# Shaping a minibinder for a cyanobacterial Hfq-related protein

A tryptophan on a β-strand, with a lysine beside it, marks the binding site on this Hfq-related domain-containing protein from Cyanobacteriota. Nearby lie a helix carrying positive charges and an N-terminal loop bearing a phenylalanine.

Target sequence: MTAFDTGFPSVRQIQSFIKNKTPIEIGLMTNKTLEGVVKWQDQNCLSLVTTSQEKILVWIQAIAYIRYR

Starting binder, a 93-residue helical minibinder: DIEYYESLYKKINKAKDIDDEMEYQTQAITAADEIVDKAEKKAKSKKEKKKLKKIKKTLKKVQKFFSGKIKYDKKNIKLLKKLFKEILDLLKQ

Co-folded model of the target and the binder:
């Protein structure tokens, strides 16, 4: 992931997820999936609150995709 | 809106842990980005355009904390809070 810059469409999309509390599915490079809402972000991580209310720091480099409606 | 940004600024100052602090800061960045985006479409005067340029410059300084260019320590967190305050003051002008 490049530096945190709100001029990038991907960063803006994640900002929208955080603002709207959009439920998302994160597909990891390991083929595991996580479901929840992004609470915050920085250059390295998304902070995810899962549907079971677990707090997980997801390293962005481990993400293969984000699915949202 | 400016009132929503101000409420987030107050929450940043009251945050008890880093998780809440990051949440409110992230929301505040988004709120300020949206205010600037809307205002740039409507700015007519040189004074308004200059104010918006200064807000954008301050937002870029905030982004340095989120891109790892500035260490997230006690001293720099105080600076970051001052940057959010600067944005608030500019928005109220």
């Amino acid at each position: 992931m490049t530096a945190f810059d709100t001029g990038f469409p991907s960063v803006r999309q994640i900002q929208s997820f955080i603002k709207n509390k959009t439920p998302i599915e994160i597909g990891l490079m390991t083929n595991k999936t996580l479901e929840g809402v992004v609470k915050w972000q920085d250059q390295n991580c998304l902070s995810l609150v899962t549907t079971s209310q677990e707090k997980i720091l997801v390293w962005i480099q481990a993400i293969a995709y984000i699915r949202y409606r | 809106d400016i009132e929503y940004y101000e409420s987030l600024y107050k929450k940043i100052n009251k945050a008890k842990d880093i998780d809440d602090e990051m949440e409110y800061q992230t929301q505040a960045i988004t709120a300020a980005d949206e205010i600037v985006d809307k205002a740039e479409k409507k700015a007519k005067s040189k004074k308004e355009k200059k104010k918006l340029k200064k807000i954008k410059k301050t937002l870029k300084k905030v982004q340095k904390f989120f891109s790892g260019k500035i260490k997230y320590d006690k001293k720099n967190i105080k600076l970051l809070k001052k940057l959010f305050k600067e944005i608030l003051d500019l928005l109220k002008q």

The binder's second helix runs from target Lys39 and Trp40 across the target helix at Arg12, Gln15, Ile18 and Lys19. Its third helix meets the target loop around Phe4 and Thr6.

All structures and changes in binding described here are computed, with no measurement to confirm them. Each candidate carries substitutions in the current lead, the best binder so far, and is compared with it.

## Along the target's helix, strand and loop

What happens when Asp33Asn and Lys54Arg are made together?

Prediction: The candidate scores below the starting design. Binder Asp33, in helix 2, hydrogen-bonds to target Thr6 and Gln15 and rests against Arg12, while binder Lys54, in helix 3, has no lasting contact. The candidate cannot be placed reliably on the target. Losing the interface carboxylate is a plausible cause, but the substitutions are not separated here.

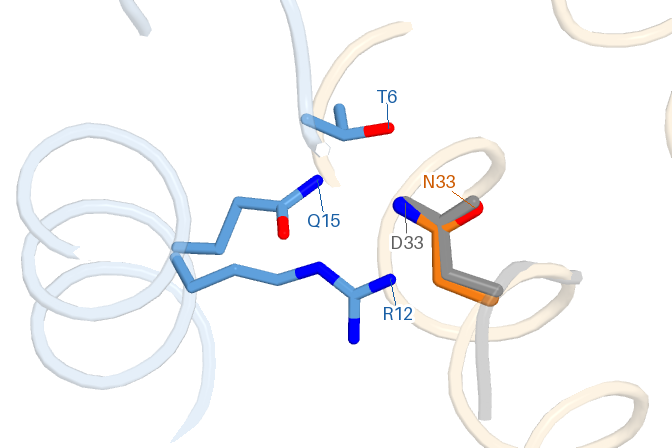
Asp33Asn near target Thr6, Arg12 and Gln15, with the old side chain gray, the new one orange and target residues blue. Dashes in these pictures mark polar contacts in a single prediction; a bond that most other predictions lack is treated as absent in the text.

How does Asp19Ala with Phe66Arg fare?

Prediction: Predicted affinity falls sharply, and no dependable binding mode emerges. Binder Asp19 forms salt bridges with target Lys39 and Lys55 and a hydrogen bond to Trp40. Binder Phe66 lies against target Phe4 and Asp42. Alanine cannot pair with lysines, and arginine puts a charge where an aromatic ring sat, so either could be responsible.

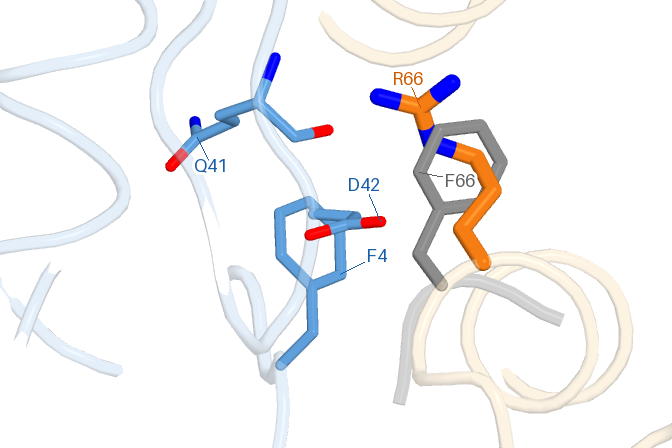
Phe66Arg, laid onto the earlier design's pose, with target Phe4, Gln41 and Asp42.

What does Ser7Lys do in helix 1?

Prediction: The predicted effect is neutral, and the starting design stays. Neither side chain engages the target steadily. Elsewhere, binder Asp20 and Gly68 lose their links to target Lys39 and Gln43, respectively, at no evident cost.

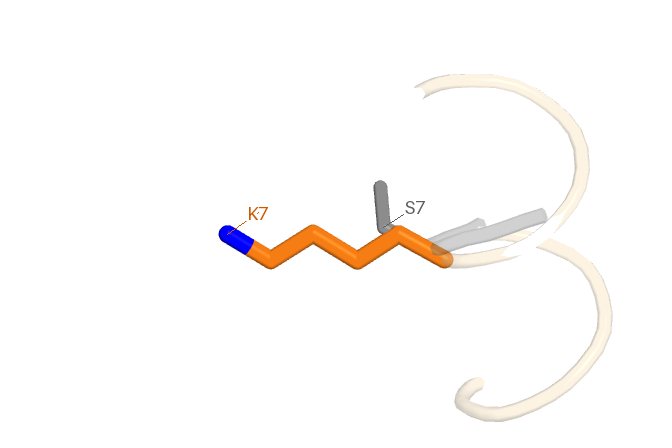
Ser7Lys, with no target residue near enough to draw.

What follows from Gln63Arg in helix 3?

Prediction: This candidate underperforms in silico. Binder Gln63 fits against target Phe4 and Thr6, hydrogen-bonding to the threonine's side chain and backbone. The longer arginine may not fit that arrangement, although the candidate's placement is too uncertain to tell.

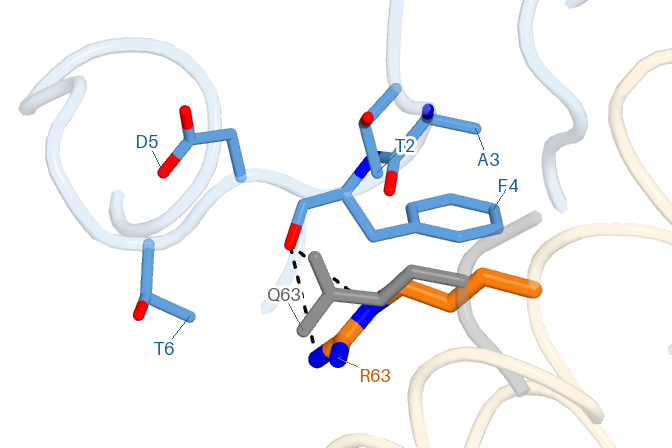
Gln63Arg beside the target segment from Thr2 to Thr6.

How does Glu23Val change things in helix 2?

Prediction: It scores far below the current lead. Binder Glu23 lies along target Lys39 and forms a salt bridge with it. Valine lacks both the reach and the charge, and is less suited to a helix, which may explain why no convincing complex is found.

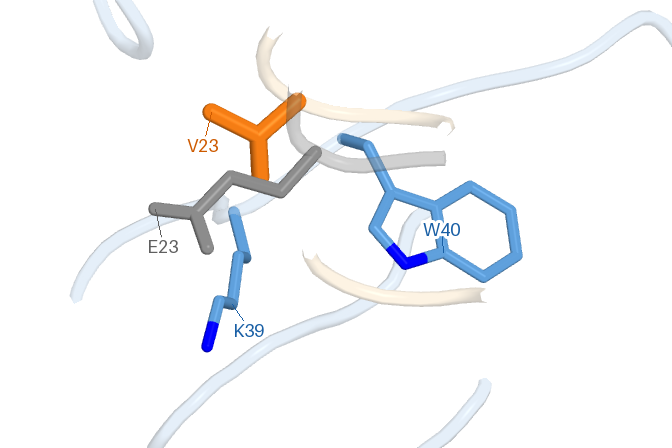
Glu23Val with target Lys39 and Trp40.

## The middle of the binder's second helix

What is the effect of Met22Ile?

Prediction: Predicted affinity is about unchanged, so methionine stays. Either residue sits against target Trp40. Nearby contacts shift: binder Glu23 gains target Ile18, for example, while binder Thr26 loses Ile18 and Trp40. The gains and losses may cancel.

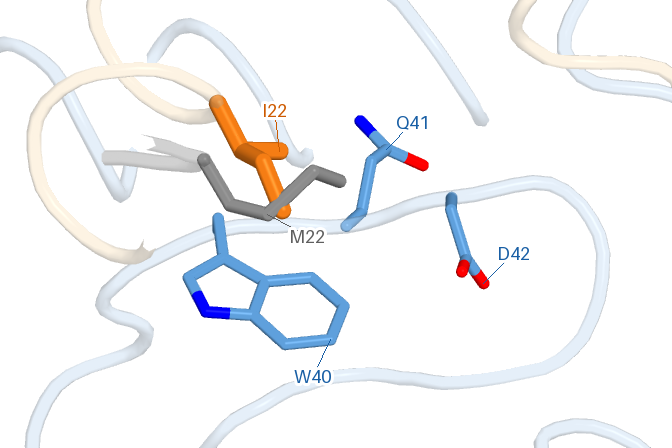
Met22Ile with target Trp40, Gln41 and Asp42.

Where does Ile29Asn with Thr30Ala land?

Prediction: It scores below the current lead. Binder Ile29 only grazes target Thr6 and Gln15, whereas binder Thr30 hydrogen-bonds to Gln15 and leans on target Lys19. Alanine removes the bonding hydroxyl, but with paired substitutions and no trustworthy structure, the cause remains open.

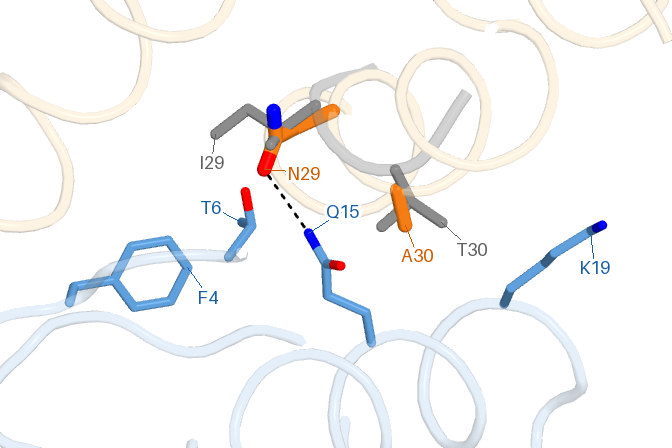
Thr30Ala and Ile29Asn with target Phe4, Thr6, Gln15 and Lys19.

What does Gln27Leu do?

Prediction: Predicted affinity rises, and this candidate becomes the current lead. Glutamine hardly reaches target Ile18, while leucine settles against it. Matching one nonpolar side chain with another probably outweighs the lost hydrogen bond from the binder's Gly68 backbone to target Gln43.

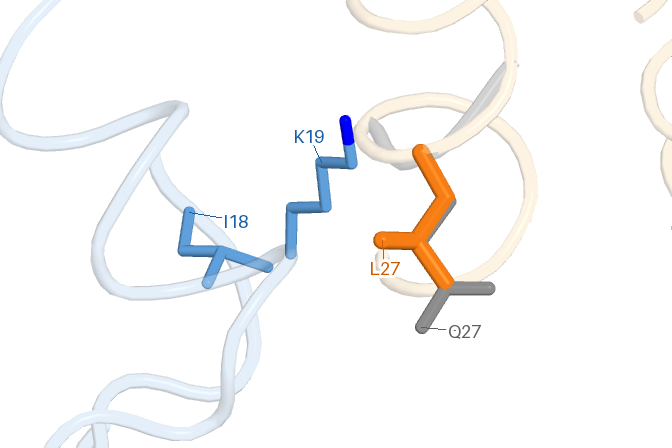
Gln27Leu with target Ile18 and Lys19.

## Around target Thr6 and Arg12

With Leu27 in place, how does Asp33Asn with Ile77Thr fare?

Prediction: The predicted effect is negative. Binder Asn33 still touches target Arg12 but lacks aspartate's hydrogen bonds to Thr6 and Gln15. Binder position 77, in helix 4, has no persistent target contact either way, though an effect on the fold cannot be excluded.

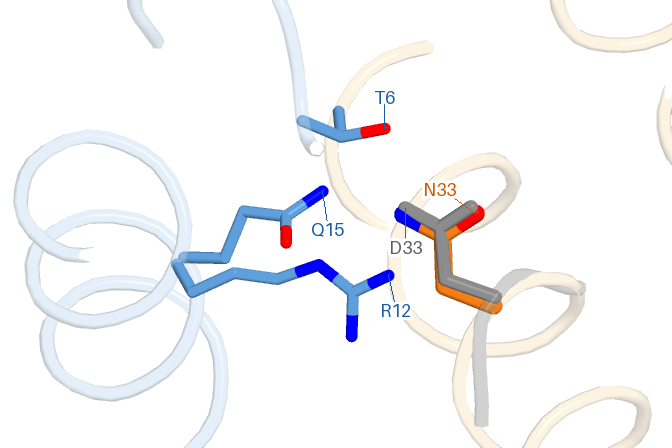
Asp33Asn with target Thr6, Arg12 and Gln15.

What if Asp33Asn is paired with Gln63Glu?

Prediction: The candidate scores about level with the current lead and is not adopted. Binder Asn33 again loses the hydrogen bonds. Binder Glu63 stays against target Phe4 and bonded to the Thr6 side chain, but loses the bond to its backbone and approaches the like-charged target Asp5. These contacts do not explain the even result.

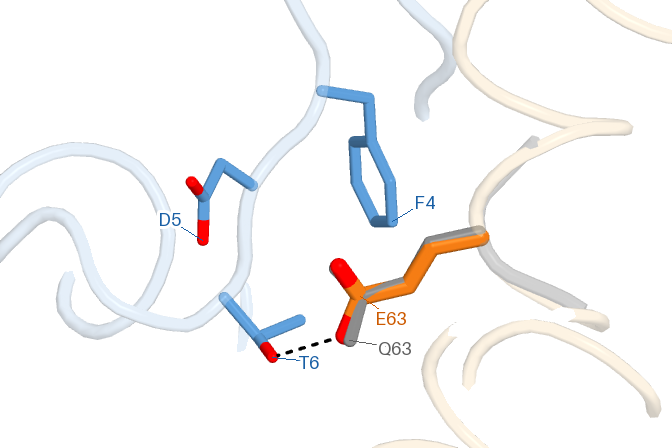
Gln63Glu with target Phe4, Asp5 and Thr6.

And Asp33Asn alone?

Prediction: It underperforms in silico. Contact with target Arg12 survives, but the hydrogen bonds to Thr6 and Gln15 disappear, suggesting that they need the carboxylate, a stronger acceptor than an amide. The comparison also implies that Gln63Glu offsets this loss in the previous candidate.

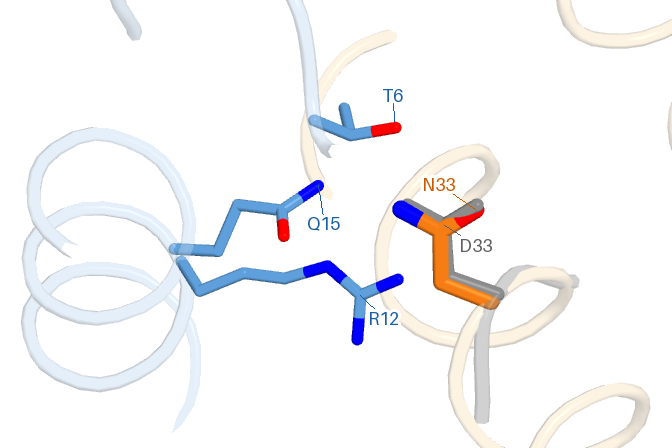
Asp33Asn beside target Thr6, Arg12 and Gln15.

## From the target's strand to its N-terminal loop

What comes of Thr26Asn with Lys82Arg?

Prediction: The pair outperforms the current lead in silico, and both substitutions are carried forward. Binder Asn26 keeps threonine's contacts with target Ile18 and Trp40 and adds a hydrogen bond to the Gln41 backbone, while its own backbone bonds to target Gln15. Binder position 82, in helix 4, makes no steady contact before or after. The amide's longer reach is the likelier explanation, though it is not tested alone.

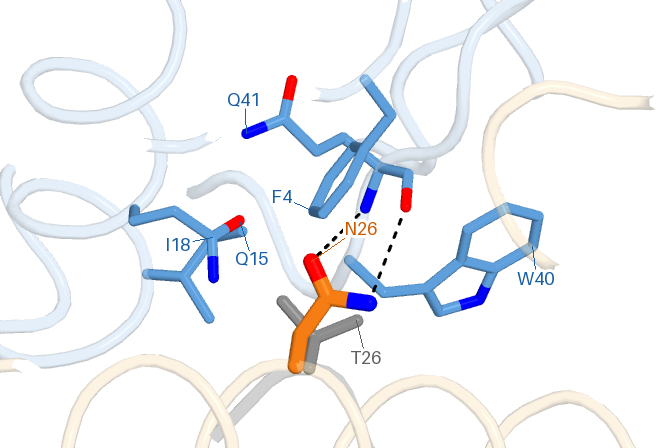
Thr26Asn with target Phe4, Gln15, Ile18, Trp40 and Gln41.

How does Asp33Asn with Gln63Glu behave in this background?

Prediction: Predicted affinity falls. In the current lead, Asp33 forms a salt bridge with target Arg12; asparagine loses that residue altogether and keeps only the bond to target Thr6. Binder Glu63 again gives up the Thr6 backbone bond and sits near target Asp5. Having a salt bridge to lose may be why a previously neutral pair now carries a cost.

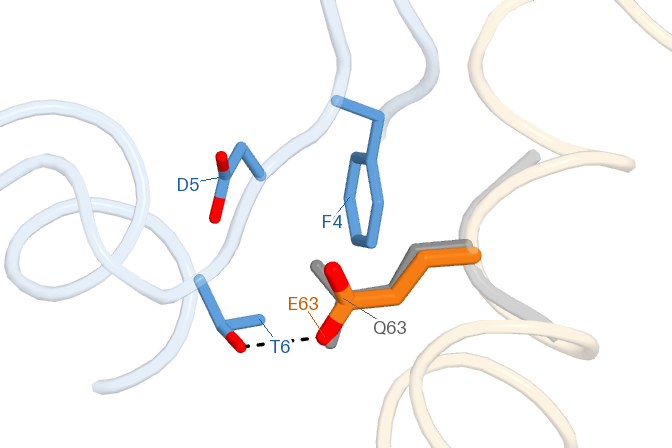
Gln63Glu beside target Phe4, Asp5 and Thr6.

## The charged edges of the site

What do Asp20Ala and Asp37Glu do, at opposite ends of helix 2?

Prediction: Predicted affinity holds roughly steady, and neither is kept. Binder Glu37 preserves the salt bridge to target Arg12. Ala20 loses the bridge to target Lys39, as does the binder's neighbouring Asp19, so these particular pairings appear dispensable here.

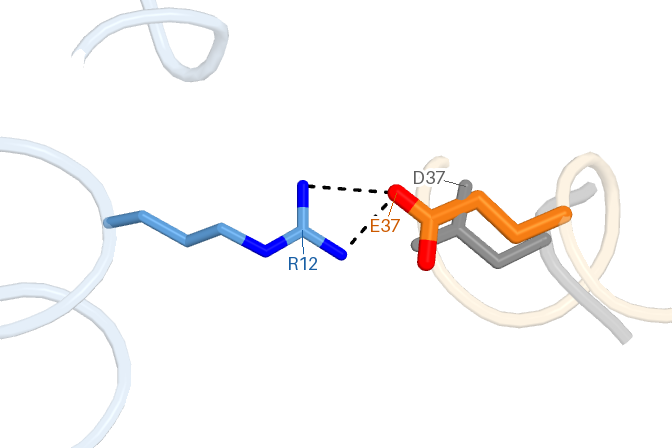
Asp37Glu with target Arg12.

How does Asp19Gly with Lys60Arg compare?

Prediction: The predicted effect is negative. Binder Asp19 pairs with target Lys39 and Lys55 and hydrogen-bonds to Trp40 and Ser47, whereas glycine merely brushes Trp40 and may loosen the helix. In binder helix 3, Arg60 drops the salt bridge that lysine makes with target Asp5. Either loss could contribute.

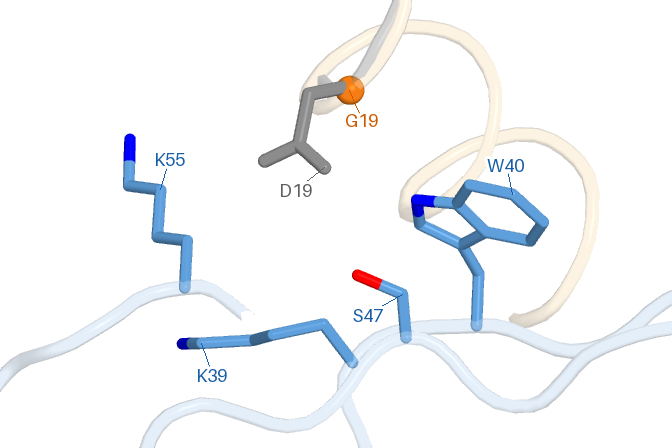
Asp19Gly with target Lys39, Trp40, Ser47 and Lys55.

What is the effect of Tyr4Glu in helix 1?

Prediction: The candidate scores above the current lead and replaces it. Tyrosine has no stable target contact, and glutamate only skims target Lys19. Elsewhere, binder Asp33 and Ser67 regain hydrogen bonds to target Gln15 and Gln43, respectively, while binder Asn26 loses its contacts with Gln15 and Ile18. Attraction to the lysine may help, but the contacts give no clear explanation.

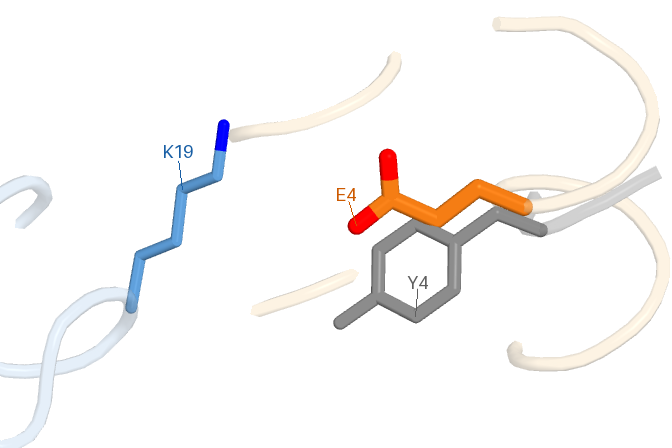
Tyr4Glu with target Lys19.

## The whole interface

The best design combines Tyr4Glu, Thr26Asn, Gln27Leu and Lys82Arg. It scores far above the starting design, and its interface is modelled with confidence.

Final sequence: DIEEYESLYKKINKAKDIDDEMEYQNLAITAADEIVDKAEKKAKSKKEKKKLKKIKKTLKKVQKFFSGKIKYDKKNIKLLKRLFKEILDLLKQ

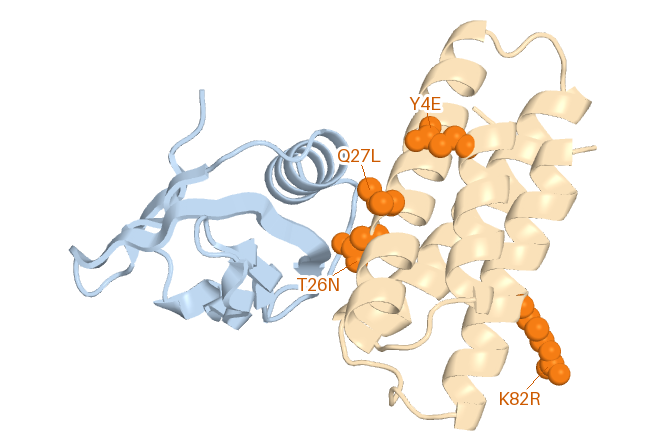
The final complex, with the target pale blue, the binder pale orange and side chains that differ from the start as orange spheres.

The predictions favor a binder whose second helix has a largely nonpolar centre flanked by acids. In the centre, Leu27 covers target Ile18, methionine or isoleucine at binder position 22 covers Trp40, and the binder's small polar Asn26 and Thr30 bond to target Gln41 and Gln15. On one flank, binder Asp19 and Glu23 meet the lysines of the target strands. On the other, binder Asp33 bonds to target Thr6 and Gln15, while binder Glu34 and an acid at position 37 pair with Lys19 and Arg12. Glutamate is also favored at binder position 4. From helix 3, the polar Gln63 and aromatic Phe66 hold target Phe4.

The predictions disfavor valine at binder position 23, asparagine at 33 and arginine at 63. Replacing binder Asp19, Thr30 or Phe66 also looks risky, although that evidence comes only from paired substitutions.